Side-chain replacements in an antibody Fv against an Actinosynnema carrier domain

The binder covered a charged helical surface and an adjoining loop on a carrier domain-containing protein from Actinosynnema. Every structure and binding effect described here was predicted by computation, not measured.

Target sequence: MTIQKITEDAAAERVALVWERALKVSPVAHDADFLSLGGNSLLLLSIITEVEDVFDVELDVDEVVEDLTVAGMARVVARTAG

Starting Fv, heavy and light variable domains: VH: EVQLEESGPELVRPGTSVKISCKASGYISKYVTMGWVKQRPGHGFEWIGDIYLADGDTTNNEKFRGKAILTADTSSSTAYMQLSSLTSEDSAVYFCARDSQPLNPAEYWGQGTSVTVSS VL: DIVLTQAAFSNPVTLGASASISCRSSKSLVTSNGNTRLYWYLQKPGQSPQLLIYQVSKRASGAPDRFSGSGSGTDFTLRISRVEAEDVGVYYCAQNWDLQFTFGGGTKLEIK

Here is the predicted structure of the unmutated complex.
Amino acid sequence: MTIQKITEDAAAERVALVWERALKVSPVAHDADFLSLGGNSLLLLSIITEVEDVFDVELDVDEVVEDLTVAGMARVVARTAG
Amino acid sequence: EVQLEESGPELVRPGTSVKISCKASGYISKYVTMGWVKQRPGHGFEWIGDIYLADGDTTNNEKFRGKAILTADTSSSTAYMQLSSLTSEDSAVYFCARDSQPLNPAEYWGQGTSVTVSS
Amino acid sequence: DIVLTQAAFSNPVTLGASASISCRSSKSLVTSNGNTRLYWYLQKPGQSPQLLIYQVSKRASGAPDRFSGSGSGTDFTLRISRVEAEDVGVYYCAQNWDLQFTFGGGTKLEIK
């Protein structure tokens, strides 16, 4: 099912749960830095792949890495799904 | 519609092991988490753990360390739980559950697998 | 560990009346983002649980609109307006604030 439009806030809630599963920390603040949470390139790829499946989008990795926070990734999701 | 079908009832002896399964059908993605929950009369629900189907990574309740081992076969969209060293405390109904999209935790549930440990 | 506490039985209600079921958490379920990670499930006799309410007050797909949820960071209420015979069962609150998914002990809805 294609969601016609998703807000950054709604996307951020779902993205945070993906991060929490992958990083095994909970809860994750939407502004927490990925690397500070113990993230690495393999975990980032896993997260991006899951988020792409969840939202049925293809994310621009260059845009994602500009702000490696849940909020940053959610903005890319919202822009891409919009 | 997503459906979860669990394996049938088990009657087993103390000290043995049992392995139960949960097969997903309908909208199938390997990028999902499948969880297991124990229900005993008078004890409510206890979460056992989750498994991520894409890579088999697990998050487990420490209470079940050494009791429950979670595995998955991604190609068949099937999760497994093996219970070992069975005692009467393991007699319960075991449910599998998975998240929905968009995110609702444990929205889809299997029908439950009854395990009875009898001497 | 986060503990969710529910009374084992609701006050009995007549068909068509309103019912309320309470849940109390030992810790606040509010995240730093303001979201509250509290859910309600119904298990009807002989059936698997079904999700009714997520994030305190949002109805899950397929949940009748006579179910509503409210609450704060530790005290939560599920309300059922115009109770029907099909609403009989045990109602569980649940939380996933930390990586541990836990449930309240369940509250059985009784119709007099």
């Amino acid at each position: 099912m294609t969601i016609q439009k998703i807000t950054e806030d709604a996307a951020a809630e779902r993205v945070a749960l993906v991060w929490e599963r992958a990083l095994k920390v909970s809860p994750v603040a939407h502004d927490a830095d990925f690397l500070s949470l113990g993230g690495n390139s393999l975990l980032l790829l896993s997260i991006i792949t899951e988020v792409e499946d969840v939202f049925d989008v293809e994310l621009d990795v260059d845009e994602v890495v500009e702000d490696l926070t849940v909020a940053g990734m959610a903005r890319v999701v919202a822009r891409t799904a919009g | 519609e997503v459906q979860l079908e669990e394996s049938g009832p088990e009657l087993v002896r103390p000290g043995t092991s049992v392995k139960i399964s949960c097969k997903a059908s309908g909208y199938i993605s390997k990028y999902v988490t499948m969880g297991w929950v124990k229900q005993r009369p008078g004890h409510g629900f206890e979460w056992i753990g989750d498994i991520y189907l894409a890579d088999g990574d697990t998050t487990n309740n420490e209470k079940f360390r050494g009791k429950a081992i979670l595995t998955a076969d991604t190609s068949s969209s099937t999760a497994y739980m093996q219970l070992s060293s069975l005692t009467s405390e393991d007699s319960a109904v075991y449910f599998c559950a998975r998240d929905s999209q968009p995110l609702n935790p444990a929205e889809y549930w299997g029908q439950g697998t009854s395990v009875t440990v009898s001497s | 560990d986060i503990v969710l506490t529910q009374a084992a039985f609701s006050n009995p209600v007549t068909l068509g009346a309103s019912a309320s079921i309470s849940c109390r958490s030992s810790k606040s379920l509010v995240t730093s983002n303001g979201n509250t990670r509290l859910y309600w499930y119904l298990q009807k006799p002989g059936q698997s649980p079904q999700l009714l309410i997520y994030q305190v007050s949002k109805r899950a797909s397929g949940a009748p609109d006579r179910f509503s949820g409210s609450g704060s960071g530790t005290d939560f209420t599920l309300r059922i307006s115009r109770v029907e015979a099909e609403d009989v069962g045990v109602y569980y609150c649940a939380q996933n604030w930390d990586l541990q998914f836990t449930f309240g002990g369940g509250t059985k809805l009784e119709i007099k």

Binder residues carry the prefix H: or L: for their chain, and target residues carry none. Numbering is sequential along each chain, not by an antibody scheme.

In the starting model, the heavy chain lay against helical residues R14, L17, R21, T49, E50 and D53 and reached K24 in the loop. The light chain covered the loop from K24 to H30, along with helical E13 and E20. Each variant was compared with the parent, meaning the best design up to that point.

(1) L:T31→I replaced a CDR-L1 threonine that rested against P27. The replacement was predicted to leave binding essentially unchanged, and the parent stayed. Isoleucine, also branched at the β-carbon, kept the contact with P27. Nearby L:N33 lost its hydrogen bonds to the V28 and H30 backbone and its contact with A29, at no evident net cost.

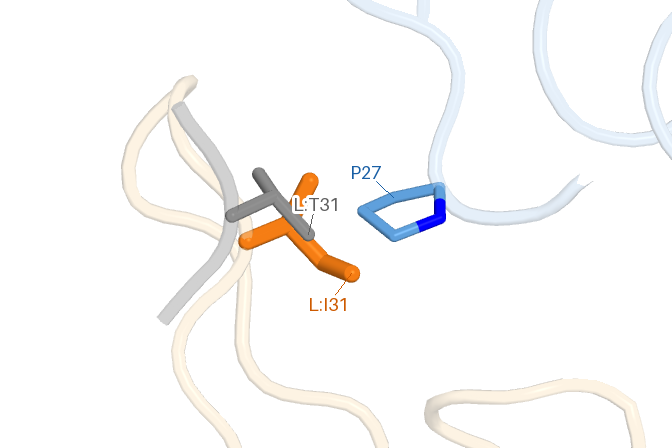
L:T31→I beside P27, with the old side chain in gray, the new one in orange and target residues in blue. Each close-up shows one of several predicted models, with close polar atoms joined by dashes; only those that persist from model to model count as bonds in the text.

(2) H:T33→Y changed a CDR-H1 threonine that only grazed R21. The variant was expected to bind more weakly than the parent and was dropped. No reliable placement on the target emerged, so new contacts could not be read. The ring may have been too bulky for the space beside R21.

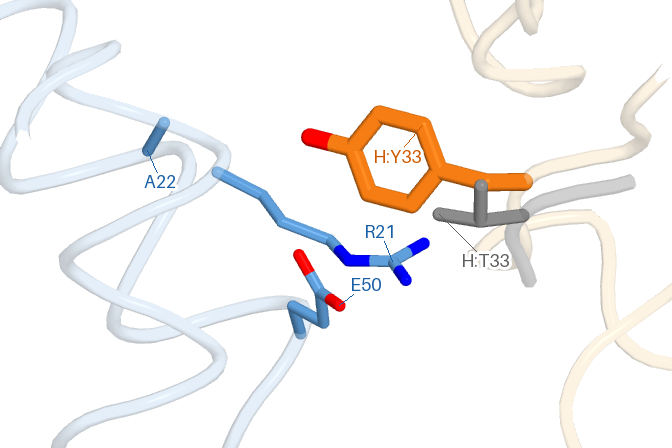
H:T33→Y with target R21, A22 and E50.

(3) H:S100→L altered a CDR-H3 serine in marginal contact with R14. Taken on its own, it appeared binding-neutral in the prediction and was not kept. Leucine made no consistent target contact, and H:L103 lost its packing against R14. The added hydrophobic surface apparently found nothing to cover.

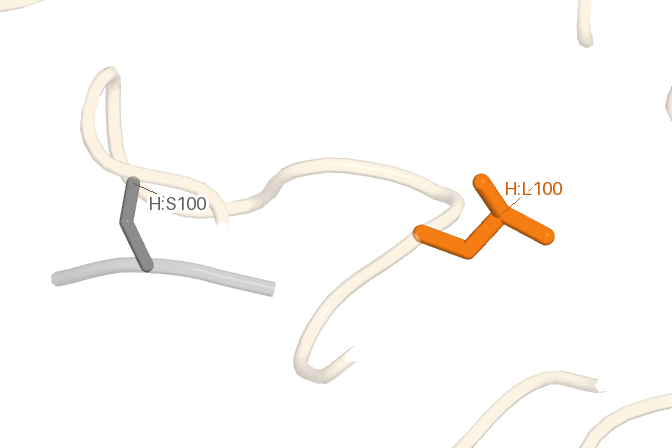
H:S100→L with the parent laid onto the variant's pose and no target residue near enough to be drawn.

(4) H:Y52→L removed a CDR-H2 tyrosine that packed against R21 and E50 and hydrogen-bonded to E50. It greatly weakened predicted binding and was discarded. The model could not place the binder with confidence. Leucine offered neither a flat ring nor a hydrogen-bond donor, and either loss could have mattered.

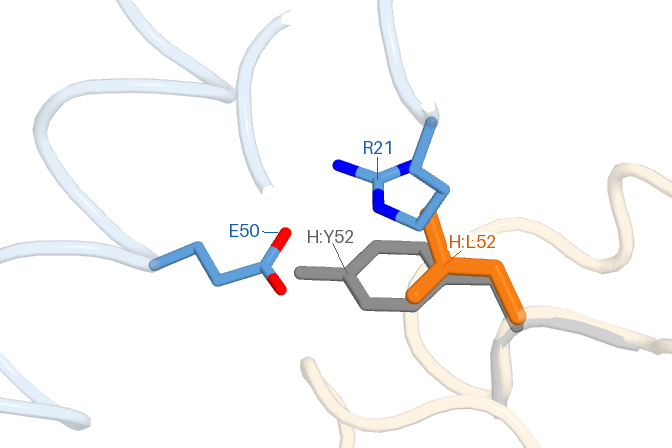
H:Y52→L with target R21 and E50, the variant laid onto the parent's pose.

(5) L:N33→D changed a CDR-L1 asparagine that hydrogen-bonded to the backbone of V28 and H30, made a further hydrogen bond to H30, and lay against A29 and H30. Much weaker binding than the parent's was predicted, and the variant was dropped. It had no dependable pose. Aspartate has nearly the same shape but trades the amide's donor group for a negative charge, probably a poor match for backbone carbonyls.

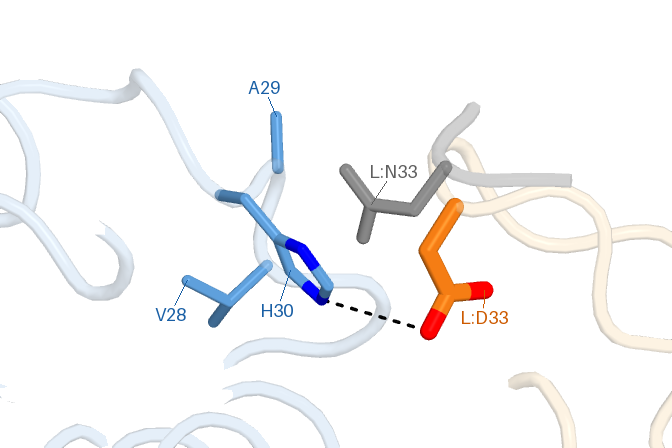
L:N33→D with target V28, A29 and H30.

(6) H:Y27→R replaced a CDR-H1 tyrosine that just brushed D53. On its own, it appeared to favor binding strongly in the computation, and the variant became the parent. The arginine held no steady contact with the target, so contacts did not explain the gain. Longer-range attraction to the acidic surface around D53 was one possibility, and an effect on the loop's shape was another.

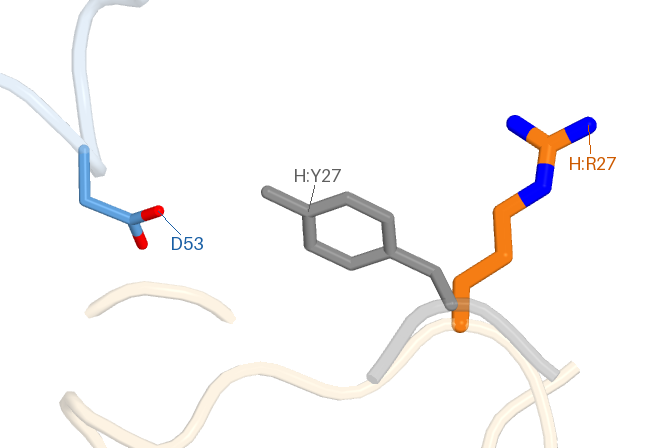
H:Y27→R near target D53.

(7) H:Y52→K replaced the tyrosine that lay against R21 and E50, in the parent now carrying H:R27. It weakened predicted binding and was not kept. Lysine formed a salt bridge with E50, while H:D50 and H:D57 gained salt bridges with R21 and H:D57 also gained a backbone hydrogen bond with it. These polar additions apparently fell short of replacing the ring's packing.

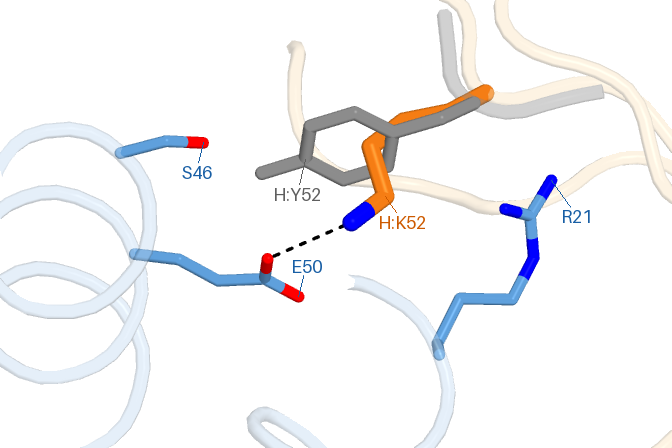
H:Y52→K with target R21, S46 and E50.

(8) L:W97→S removed a CDR-L3 tryptophan that packed against P27 and made a backbone hydrogen bond with S26. The variant was expected to bind far more weakly than the parent and was set aside. Serine scarcely reached S26, and L:R37 lost the hydrogen bond to S26 that it made in this parent. Aromatic rings pack well against proline, and the indole probably helped seat the whole target loop.

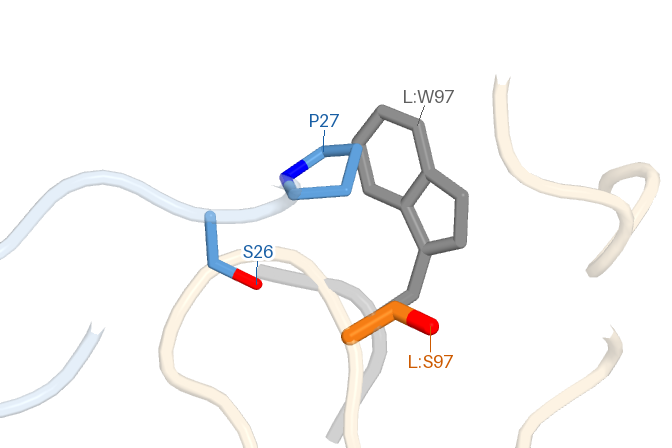
L:W97→S with target S26 and P27.

(9) L:T31→I was tried again, replacing the threonine against P27 in the parent with H:R27. Here it appeared to disfavor binding strongly in the prediction, and the parent stayed. No credible pose was obtained. Contacts did not explain the difference from variant 1, but a replacement tolerated in one parent was evidently not safe in another.

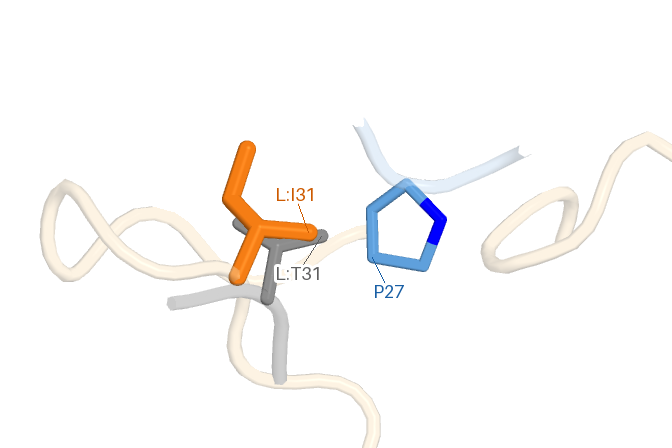
L:T31→I beside target P27, in the parent carrying H:R27.

(10) L:N33→S shortened the asparagine that gripped the V28–H30 stretch. It sharply weakened predicted binding and was dropped. Serine still touched H30 but made none of the hydrogen bonds, and a new salt bridge between L:R37 and E13 did not compensate. Serine was probably too short, although variant 1 had lost some of the same bonds without a clear penalty.

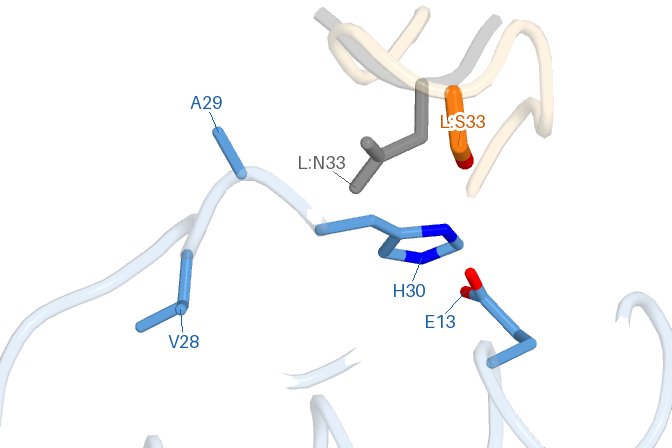
L:N33→S with target E13, V28, A29 and H30.

(11) H:P102→R changed a CDR-H3 proline that sat against L17 and V54. The variant was predicted to bind more strongly than the parent and took its place, carrying H:R27 and H:R102 forward. Arginine lay along R14, L17, V18 and R21 and formed a salt bridge with E50. Neighboring H:Q101 gained a backbone hydrogen bond with R14 and a hydrogen bond to D53. A long aliphatic stem with a charged tip seemed to suit this hydrophobic patch bordered by an acid, enough to outweigh the like charge of nearby R21.

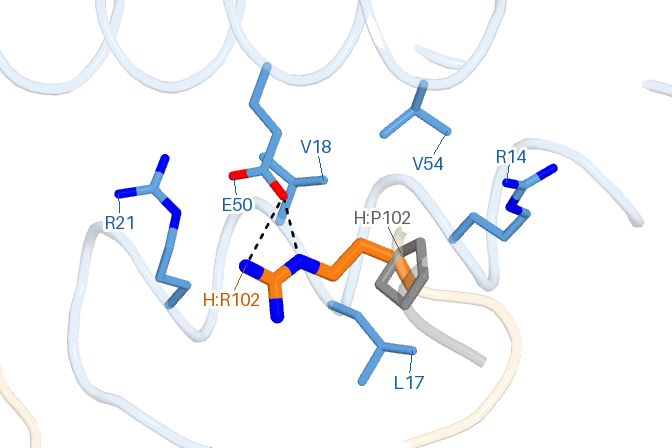
H:P102→R with target R14, L17, V18, R21, E50 and V54.

(12) H:Y52→F removed only the hydroxyl from the tyrosine that packed against R21 and E50 and hydrogen-bonded to E50. This single change appeared to disfavor binding strongly in the model and was rejected. The binder adopted a different pose, with phenylalanine against N40 and S41. The hydroxyl's bond to E50 therefore seemed to help fix the original placement, which a ring alone did not hold.

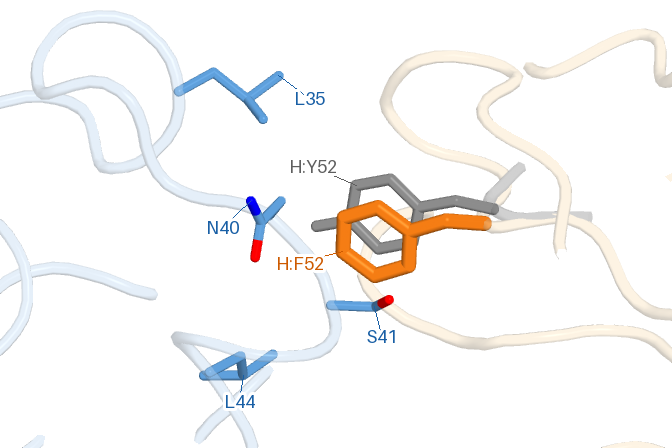
H:Y52→F with target L35, N40, S41 and L44, the parent laid onto the variant's pose.

(13) H:Y52→D put an acid in place of the same tyrosine beside R21 and E50. It greatly weakened predicted binding, and the parent stayed. Aspartate sat near the like charge of E50. H:T33 gained packing against R21, H:D99 a salt bridge with R21, and H:R102 a backbone hydrogen bond with R14. However, H:Q101 lost both hydrogen bonds and H:R102 left L17. Repulsion probably compounded the loss of the ring and hydroxyl.

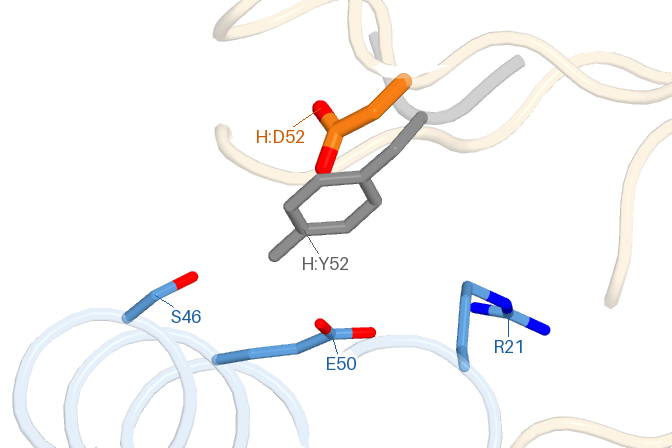
H:Y52→D with target R21, S46 and E50.

(14) H:Y52→T exchanged the tyrosine at R21 and E50 for a small hydroxyl-bearing residue. The variant was expected to bind much more weakly than the parent and was discarded. Threonine made only slight contact with R21. H:T33 picked up R21, H:L103 picked up L17 and H:T59 hydrogen-bonded to K24, but H:Q101 lost its bond to D53 and H:R102 came away from L17 and V18. A hydroxyl was apparently of little use without the reach to meet E50.

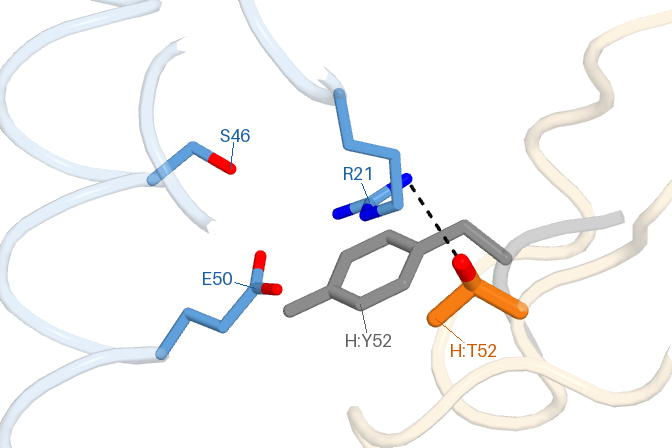
H:Y52→T with target R21, S46 and E50.

(15) L:D98→F replaced a CDR-L3 aspartate at the fringe of S26. Taken alone, it appeared strongly unfavorable for predicted binding and was not kept. Phenylalanine packed against P27 and made a backbone hydrogen bond with S26, while L:W97 lost its own bond to S26 and H:R102 lost contact with R14. Elsewhere, H:D50 and H:T59 gained polar contacts with R21, and L:R37 packed against L17. The new ring may have competed with the tryptophan and shifted the interface.

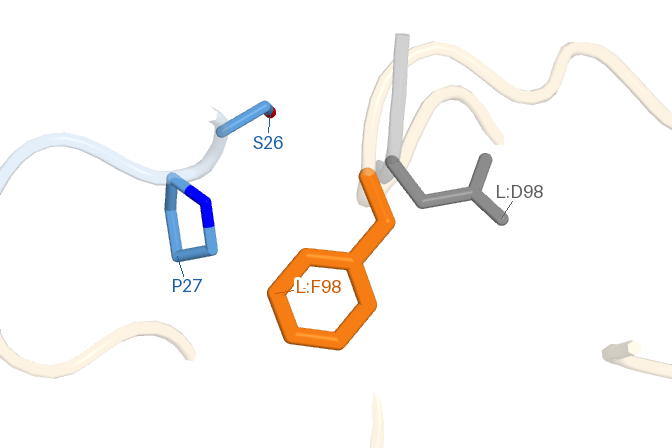
L:D98→F with target S26 and P27.

(16) L:N33→D again replaced the asparagine bonded to V28 and H30, now in the parent with both new arginines. It severely weakened predicted binding and was dropped. As in variant 5, the binder could not be placed reliably, consistent with a need for the neutral amide in both parents.

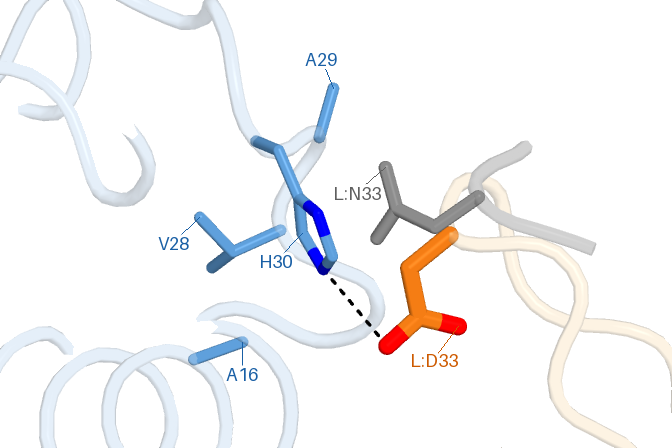
L:N33→D with target A16, V28, A29 and H30.

The best design was variant 11, carrying H:Y27→R + H:P102→R. It had a confidently modelled interface and was predicted to bind far better than the starting Fv.

Final sequence: VH: EVQLEESGPELVRPGTSVKISCKASGRISKYVTMGWVKQRPGHGFEWIGDIYLADGDTTNNEKFRGKAILTADTSSSTAYMQLSSLTSEDSAVYFCARDSQRLNPAEYWGQGTSVTVSS VL: DIVLTQAAFSNPVTLGASASISCRSSKSLVTSNGNTRLYWYLQKPGQSPQLLIYQVSKRASGAPDRFSGSGSGTDFTLRISRVEAEDVGVYYCAQNWDLQFTFGGGTKLEIK

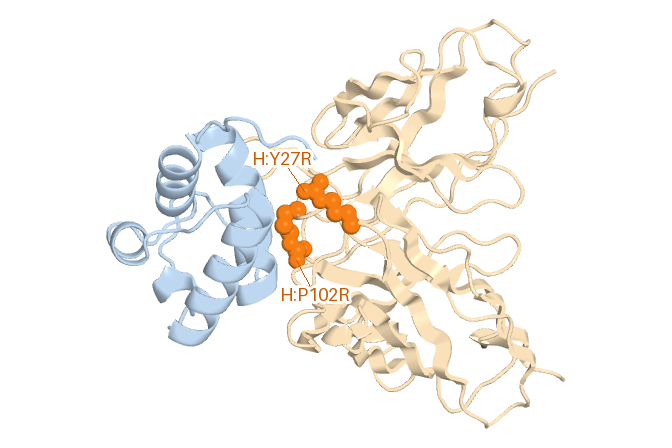
The final complex, with the target in pale blue, the binder in pale orange and the side chains that differ from the start as orange spheres.

On the helical surface, the predictions favored tyrosine at H:52, with its ring against R21 and its hydroxyl on E50. Lysine cost less than leucine, phenylalanine, aspartate or threonine, but none matched it. They also favored a long, positive side chain at H:102, crossing L17 and V18 to reach E50. Arginine at H:27 gave the larger gain, although no direct contact accounted for it.

On the target loop, the predictions favored an amide at L:33 for the V28–H30 backbone, tryptophan at L:97 against P27, and keeping threonine at L:31. The final model also retained H:S29 and H:Y31 at D53, H:D57 and H:T58 at K24, and L:R37 at E20, though none of these was tested by replacement.

The predictions argued against acids at H:52 or L:33, smaller side chains at H:52, L:33 or L:97, and added aromatic bulk at H:33 or L:98. New salt bridges elsewhere did not rescue variants that had lost one of these anchors.